# Designing a minibinder against a SurA N-terminal domain-containing protein

The target is a SurA N-terminal domain-containing protein from Propionibacteriaceae; the sequence used may be one domain of it.

Target sequence: MSVRQSRRGALGRHLAAAGTVAVLLSGCANHPTDAAVVDGTTISESSLQTTVRAAARALGAAPTDINQRAVLASLVQGAVVDEVAQERGVDVDPRARESLINTEPQLQAFAADPEAAPLAEALADVALVQQQLGPEAFSEAFLAVPVTVNPRYGTWDPTSQEGLTGTGSLSVESYTTP

Starting binder sequence: MSEALRALRRLRRRGELSLESVFLILAFMKDELARRFFRRYRRNPPPAPPSAEELLRAFEEFLRENR

All structures and binding effects described here are computed, not measured; they are plausible, but they remain predictions.

## Step 1: M29N

M29 sits in the binder's loop between helices 2 and 3, where its side chain rests against the target's L59 and A61. The mutation puts a shorter, polar asparagine there.

Predicted affinity falls sharply, and the best design so far stays the starting one. The model no longer settles on a reliable placement for the binder, so there are no new contacts to read. A likely reason is that asparagine gives up the greasy contact methionine makes with L59 and A61.

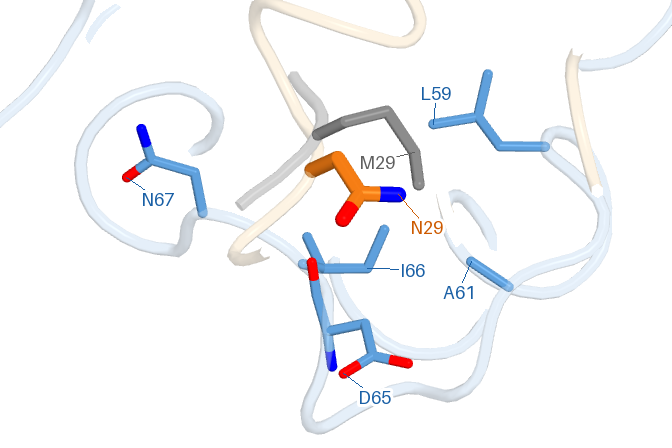
Close-up of M29N near target residues L59 and A61, with the old side chain gray, the new one orange and the target's residues blue. Only one of the repeated predictions is pictured each time, with dashes for its possible hydrogen bonds; the description keeps to bonds found in a majority of the models.

## Step 2: E16D + P45A

E16, in the loop between helices 1 and 2, lies against the target's P105. P45, in a loop further along, has no steady contact with the target. E16D shortens an acidic side chain by one carbon; P45A swaps proline for alanine.

Predicted affinity is essentially unchanged, so neither mutation is kept. The binder shifts somewhat, but D16 still rests against P105. The small change in size, with the charge preserved, probably matters little here.

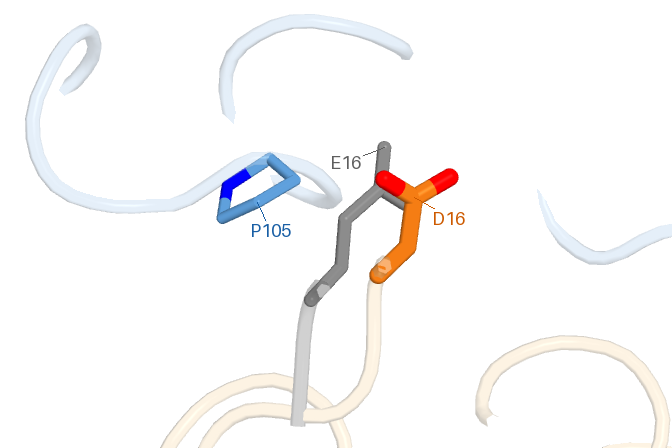
Close-up of E16D beside target residue P105.

## Step 3: S18I + E20A

S18, in the loop before helix 2, hydrogen-bonds to the target's E104. E20, at the start of helix 2, lies against the same residue. The pair of mutations replaces both polar side chains with hydrophobic ones.

The double mutant is predicted to bind much more weakly and is dropped. No dependable placement emerges. Isoleucine cannot replace serine's side-chain hydrogen bond to a charged glutamate, which may contribute, but the two mutations were not separated.

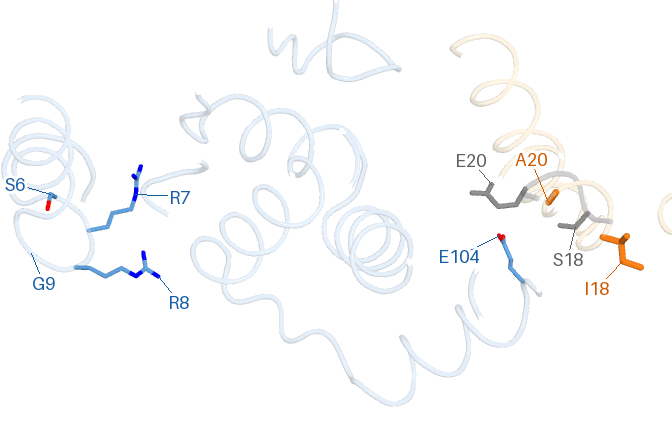
Close-up of S18I and E20A near target residue E104.

## Step 4: F28Y + P49S

F28 on helix 2 reaches into a largely hydrophobic patch of the target: A70, V71, S74, F110, L119 and L123. Its backbone also hydrogen-bonds with the backbone of N67. P49, in a loop, has no steady target contact. Tyrosine adds a hydroxyl to the ring at 28; serine replaces the proline.

This combination ranks level with the best design so far, which is retained. Y28 keeps the backbone bond and gains a hydrogen bond to S74, but loses L119 and L123. Contacts from E16, A27 and M29 also thin out as the binder shifts. The new polar contact may offset some of those losses.

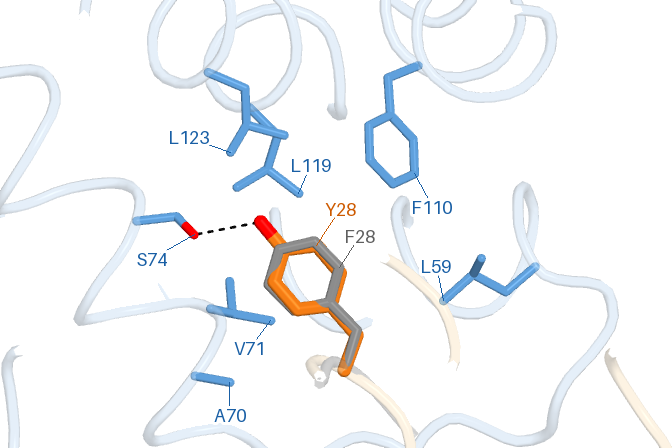
Close-up of F28Y near target residues S74, F110, L119 and L123.

## Step 5: M29H + K30S

Both residues are in the loop after helix 2. M29 touches L59 and A61. K30 lies against D65 and I66, and its backbone hydrogen-bonds with that of D65. The mutations bring in histidine and a short, uncharged serine.

Together they are expected to hurt binding badly, and the best design so far stands. The binder's position is no longer predicted with confidence. Serine lacks both the length and the positive charge that lysine offers near acidic D65, a plausible part of the loss, though the histidine may share the blame.

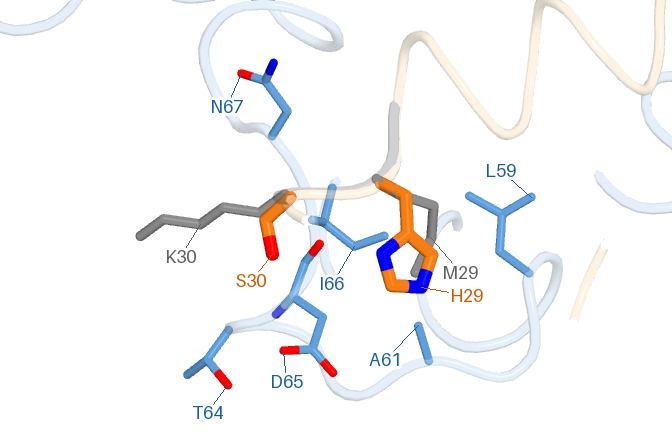
Close-up of M29H and K30S near target residues L59, A61, D65 and I66.

## Step 6: E3R + L24I

E3, on helix 1, places a negative charge close to the target's D65, also negative. L24, on helix 2, packs against Q106 and L123. One mutation reverses the charge at 3; the other exchanges leucine for its branched isomer.

The pair ranks higher, and both mutations carry forward in a new best design. R3 forms a salt bridge with D65, while I24 now meets Q106, L107 and F110. F28 loses its contacts with V71 and L123. Replacing repulsion with attraction at D65 is a likely help, but the share owed to L24I is unknown.

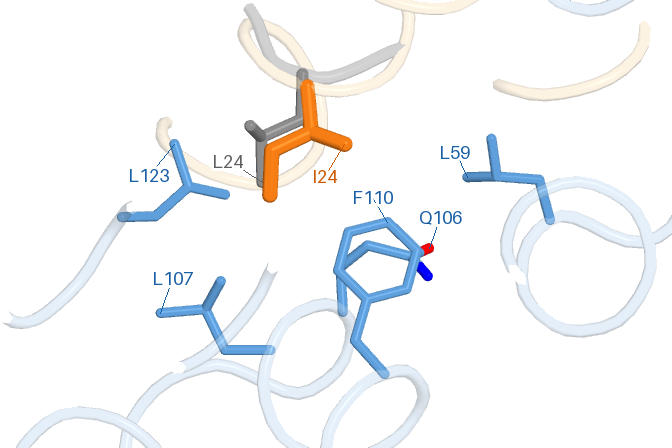
Close-up of L24I near target residues Q106, L107, F110 and L123.

## Step 7: F28V + R42M

In the best design so far, F28 packs against A70, S74, F110 and L119. R42, on helix 3, lies against Q161 and forms a salt bridge with E162. Valine shortens the first side chain and removes its ring; methionine removes the charge from the second.

Predicted affinity falls, and both mutations are set aside. V28 keeps only the backbone bond with N67, and M42 still touches Q161 without the salt bridge. Valine is probably too small to fill the space the phenyl ring occupied, though losing the arginine's charge could also contribute.

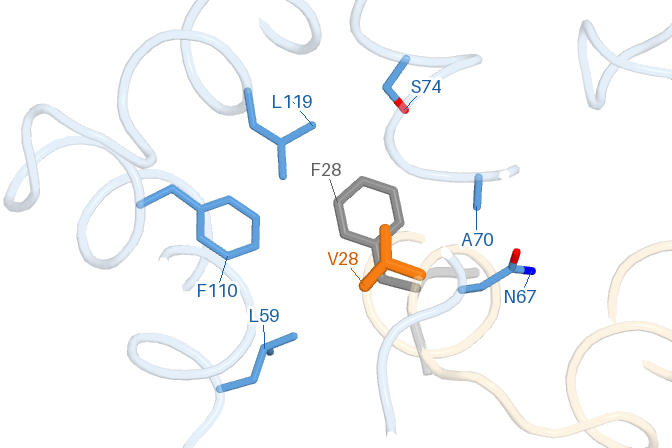
Close-up of F28V near target residues A70, S74, F110 and L119.

## Step 8: K30A

Here K30 changes alone. Its side chain lies along D65 and I66, and its backbone bonds with that of D65. Alanine removes most of the side chain and all of its charge.

The mutant is predicted to bind far more weakly, so K30 stays. The model finds no trustworthy arrangement of the two proteins. The likeliest explanation is the loss of a long, positively charged side chain beside an acidic residue.

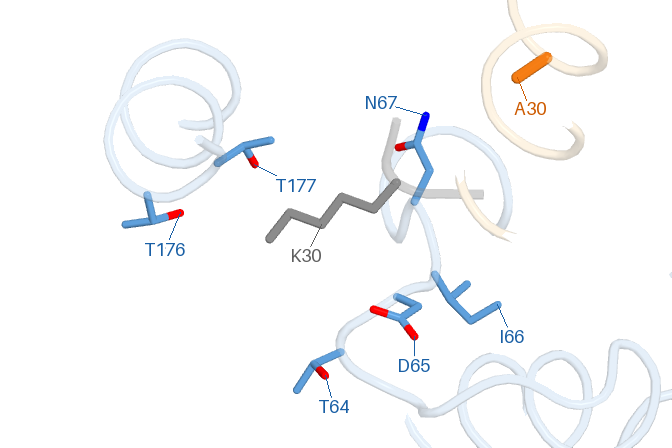
Close-up of K30A, laid onto the earlier design's pose, near target residues D65 and I66.

## Step 9: A27V + R42L

A27, on helix 2, contributes a hydrogen bond from its backbone to N67. R42 touches Q161 and forms the salt bridge with E162. Valine adds a little bulk at 27, and leucine replaces the charged side chain at 42.

Predicted affinity hardly moves, and the best design so far is kept. V27 retains the bond to N67, as expected for a contact that doesn't use the side chain. L42 has only a faint contact with Q161, suggesting that the salt bridge from position 42 adds little, unless A27V masks a cost.

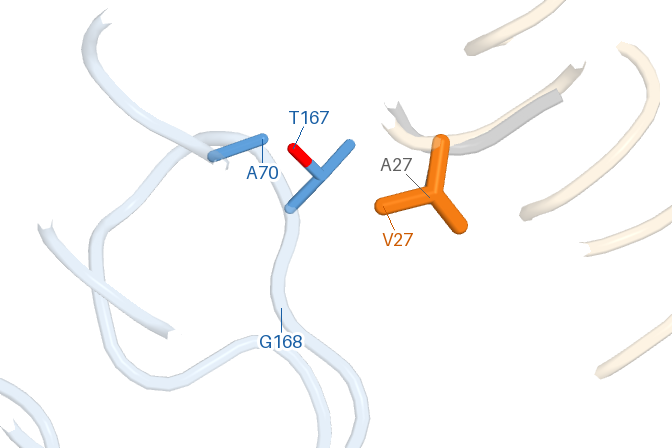
Close-up of A27V near target residues A70 and T167.

## Step 10: M29Q + E32M

M29 touches A61 in the best design so far. E32, near the start of helix 3, has no steady target contact. Glutamine is close to methionine in length but polar; methionine at 32 removes a negative charge.

The double mutant ranks much lower and goes no further. Its binding position cannot be predicted reliably. Glutamine's polarity beside A61 is a reasonable suspect, since its length is similar, but E32M cannot be excluded.

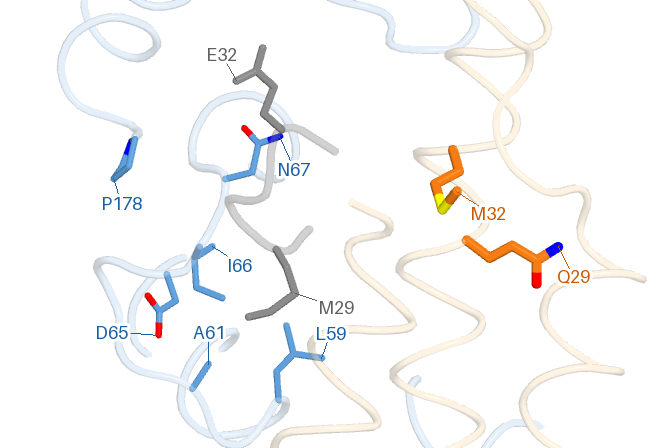
Close-up of M29Q and E32M, laid onto the earlier design's pose, near target residues L59 and A61.

## Step 11: I24R + R42M

I24 packs against Q106, L107 and F110, while R42 contacts Q161 and E162. The mutations put a long, charged side chain at 24 and remove one at 42.

Binding is predicted to weaken greatly, and neither change is adopted. No stable solution appears in the model. Burying arginine's charge against L107 and F110 would be unfavorable, which probably accounts for much of the drop, although R42M changes too.

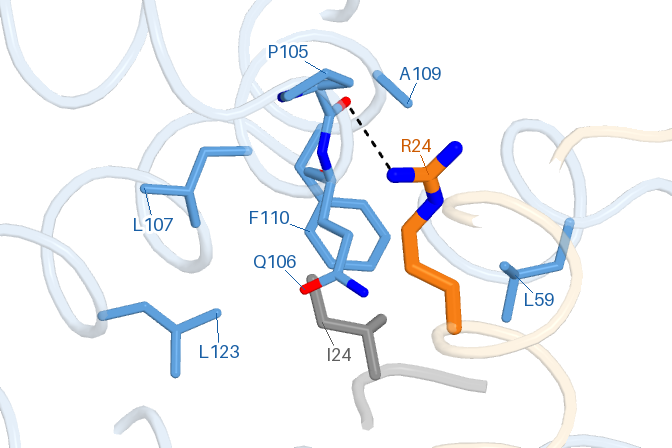
Close-up of I24R near target residues Q106, L107 and F110.

## Step 12: F28S + K30T

F28 fills the patch formed by A70, S74, F110 and L119; K30 lies along D65 and I66. Serine and threonine are both much smaller, and neither carries a charge.

This pair is expected to hurt severely, and the best design so far remains in place. The complex is not predicted with any certainty. Serine offers almost nothing hydrophobic to F110 and L119, but the change at K30 could be enough by itself, given step 8.

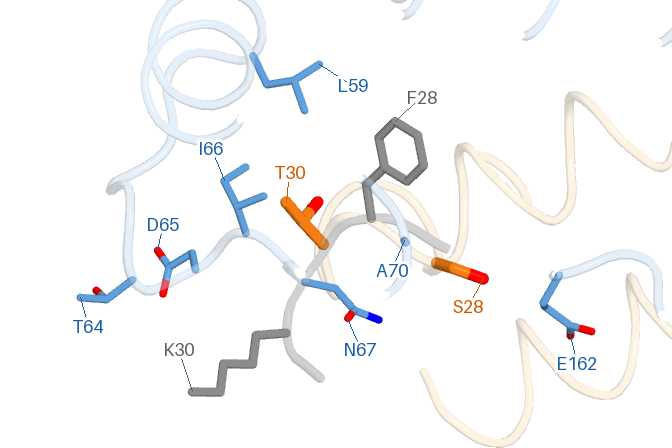
Close-up of F28S and K30T near target residues A70, D65 and I66.

## Step 13: I25V + K30A

I25, on helix 2, packs against L59. K30 makes its usual contacts with D65 and I66. Valine trims one carbon from the isoleucine, and alanine again strips the lysine.

Predicted affinity drops steeply, so both mutations are discarded. The placement is again unreliable. K30A alone gave the same large loss, so this step says little about I25V.

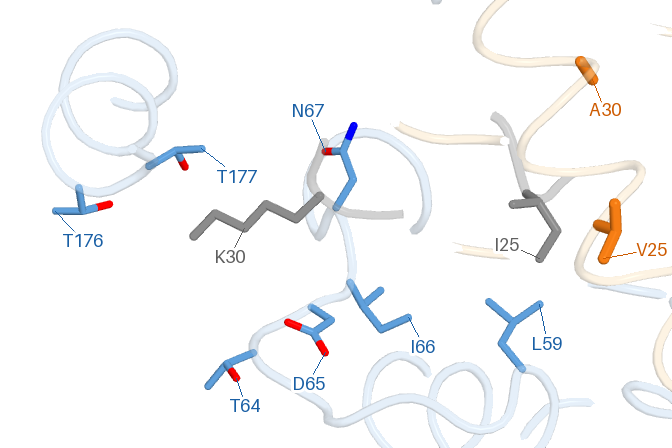
Close-up of I25V and K30A, laid onto the earlier design's pose, near target residues L59, D65 and I66.

## Step 14: L11Q + R35Q

L11, on helix 1, only grazes the target's Q106, and R35, on helix 3, only grazes N67. Both become glutamine, which is polar and uncharged.

The design is predicted to bind more tightly, and both mutations are carried forward. Q11 now hydrogen-bonds to Q106, Q35 still makes only marginal contact with N67, and F28 regains V71. Matching a polar target residue with a polar side chain is the likeliest source of the gain, though R35Q was not tested apart.

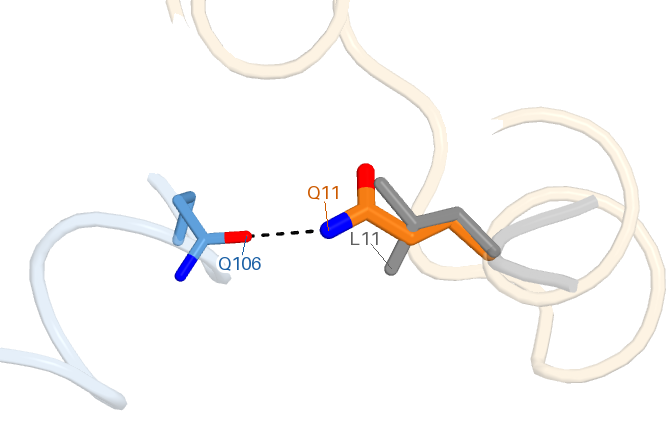
Close-up of L11Q near target residue Q106.

## Step 15: S21L + M29Y

S21, on helix 2, has slight contact with Q106, and M29 packs against L59 and A61. Leucine adds hydrophobic bulk at 21; tyrosine brings a large aromatic ring to 29.

The result ranks far lower, and the best design so far is unchanged. Yet L21 packs against Q106, and Y29 touches L59 and A61 while bonding to the backbone of L59. As the binder shifts, Q11 loses its bond to Q106, E16 loses P105 and I24 loses L123. Those losses may matter, but the contacts don't fully explain so large a drop.

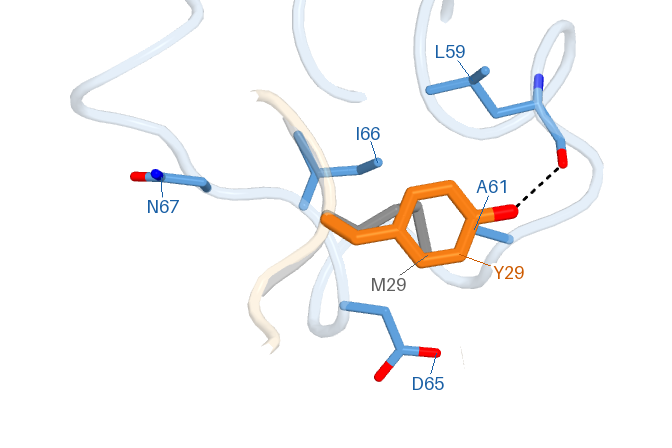
Close-up of M29Y near target residues L59 and A61.

## Step 16: I24F

I24 packs against Q106, F110 and L123. Phenylalanine is also hydrophobic, but larger and aromatic.

Predicted affinity falls heavily, and I24 is retained. The model gives no dependable pose. Since hydrophobic character is preserved, the ring's size or shape is the probable problem.

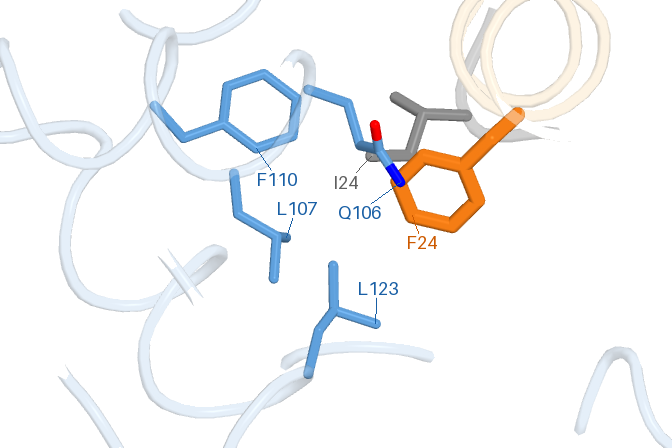
Close-up of I24F near target residues Q106, F110 and L123.

## Step 17: R3L

R3, on helix 1, packs against D65 and forms a salt bridge with it. Leucine keeps some bulk but gives up the charge.

The mutation is predicted to help and becomes part of the new best design. L3 still packs against D65, without the salt bridge. The contacts don't explain the gain; one possibility is that arginine's charge costs more to strip of water than the salt bridge returns.

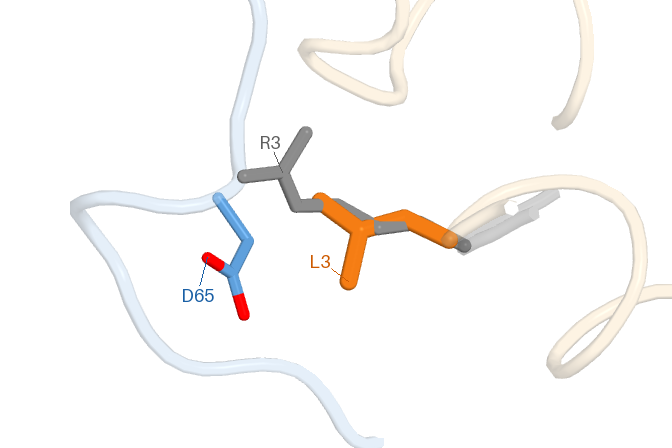
Close-up of R3L near target residue D65.

## The best design overall

The design from step 17 is the best overall, and its predicted affinity is far above the starting design's. It differs from the start by E3L + L11Q + L24I + R35Q.

Final binder sequence: MSLALRALRRQRRRGELSLESVFIILAFMKDELAQRFFRRYRRNPPPAPPSAEELLRAFEEFLRENR

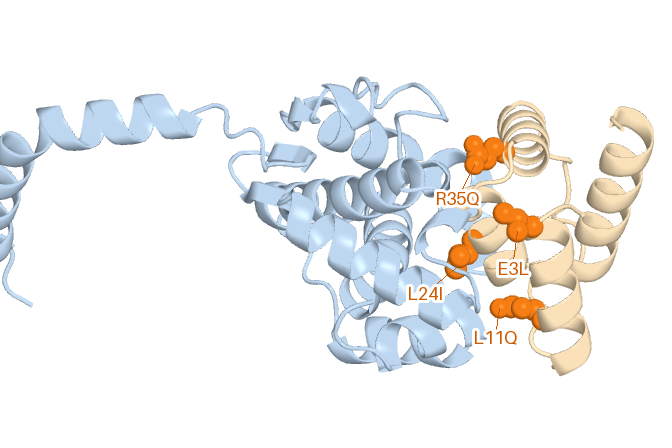
The whole final complex, with the target pale blue, the binder pale orange and the side chains that differ from the start shown as orange spheres.

## What this target wants from a binder

The predictions favor a hydrophobic core on helix 2. Position 28 calls for a large aromatic side chain against A70, S74, F110 and L119: tyrosine holds level there, while valine and serine accompany losses. Position 24 suits a compact, branched hydrophobic residue; phenylalanine fails alone, and arginine fails in a pair.

The loop after helix 2 tolerates little. Keep K30, whose loss alone is costly, beside D65 and I66. Keep M29 against L59 and A61: asparagine fails alone, and histidine, glutamine and tyrosine all fail in pairs.

Around the edge, avoid a negative charge at position 3, near D65. Arginine arrives there with a gain shared with L24I, and leucine then improves on it alone. A polar side chain at 11 suits Q106, though its benefit isn't separated from R35Q. Leave S18 and E20 facing E104, since changing both is predicted to be damaging. Position 42 looks more forgiving, because leucine there, paired with A27V, costs almost nothing.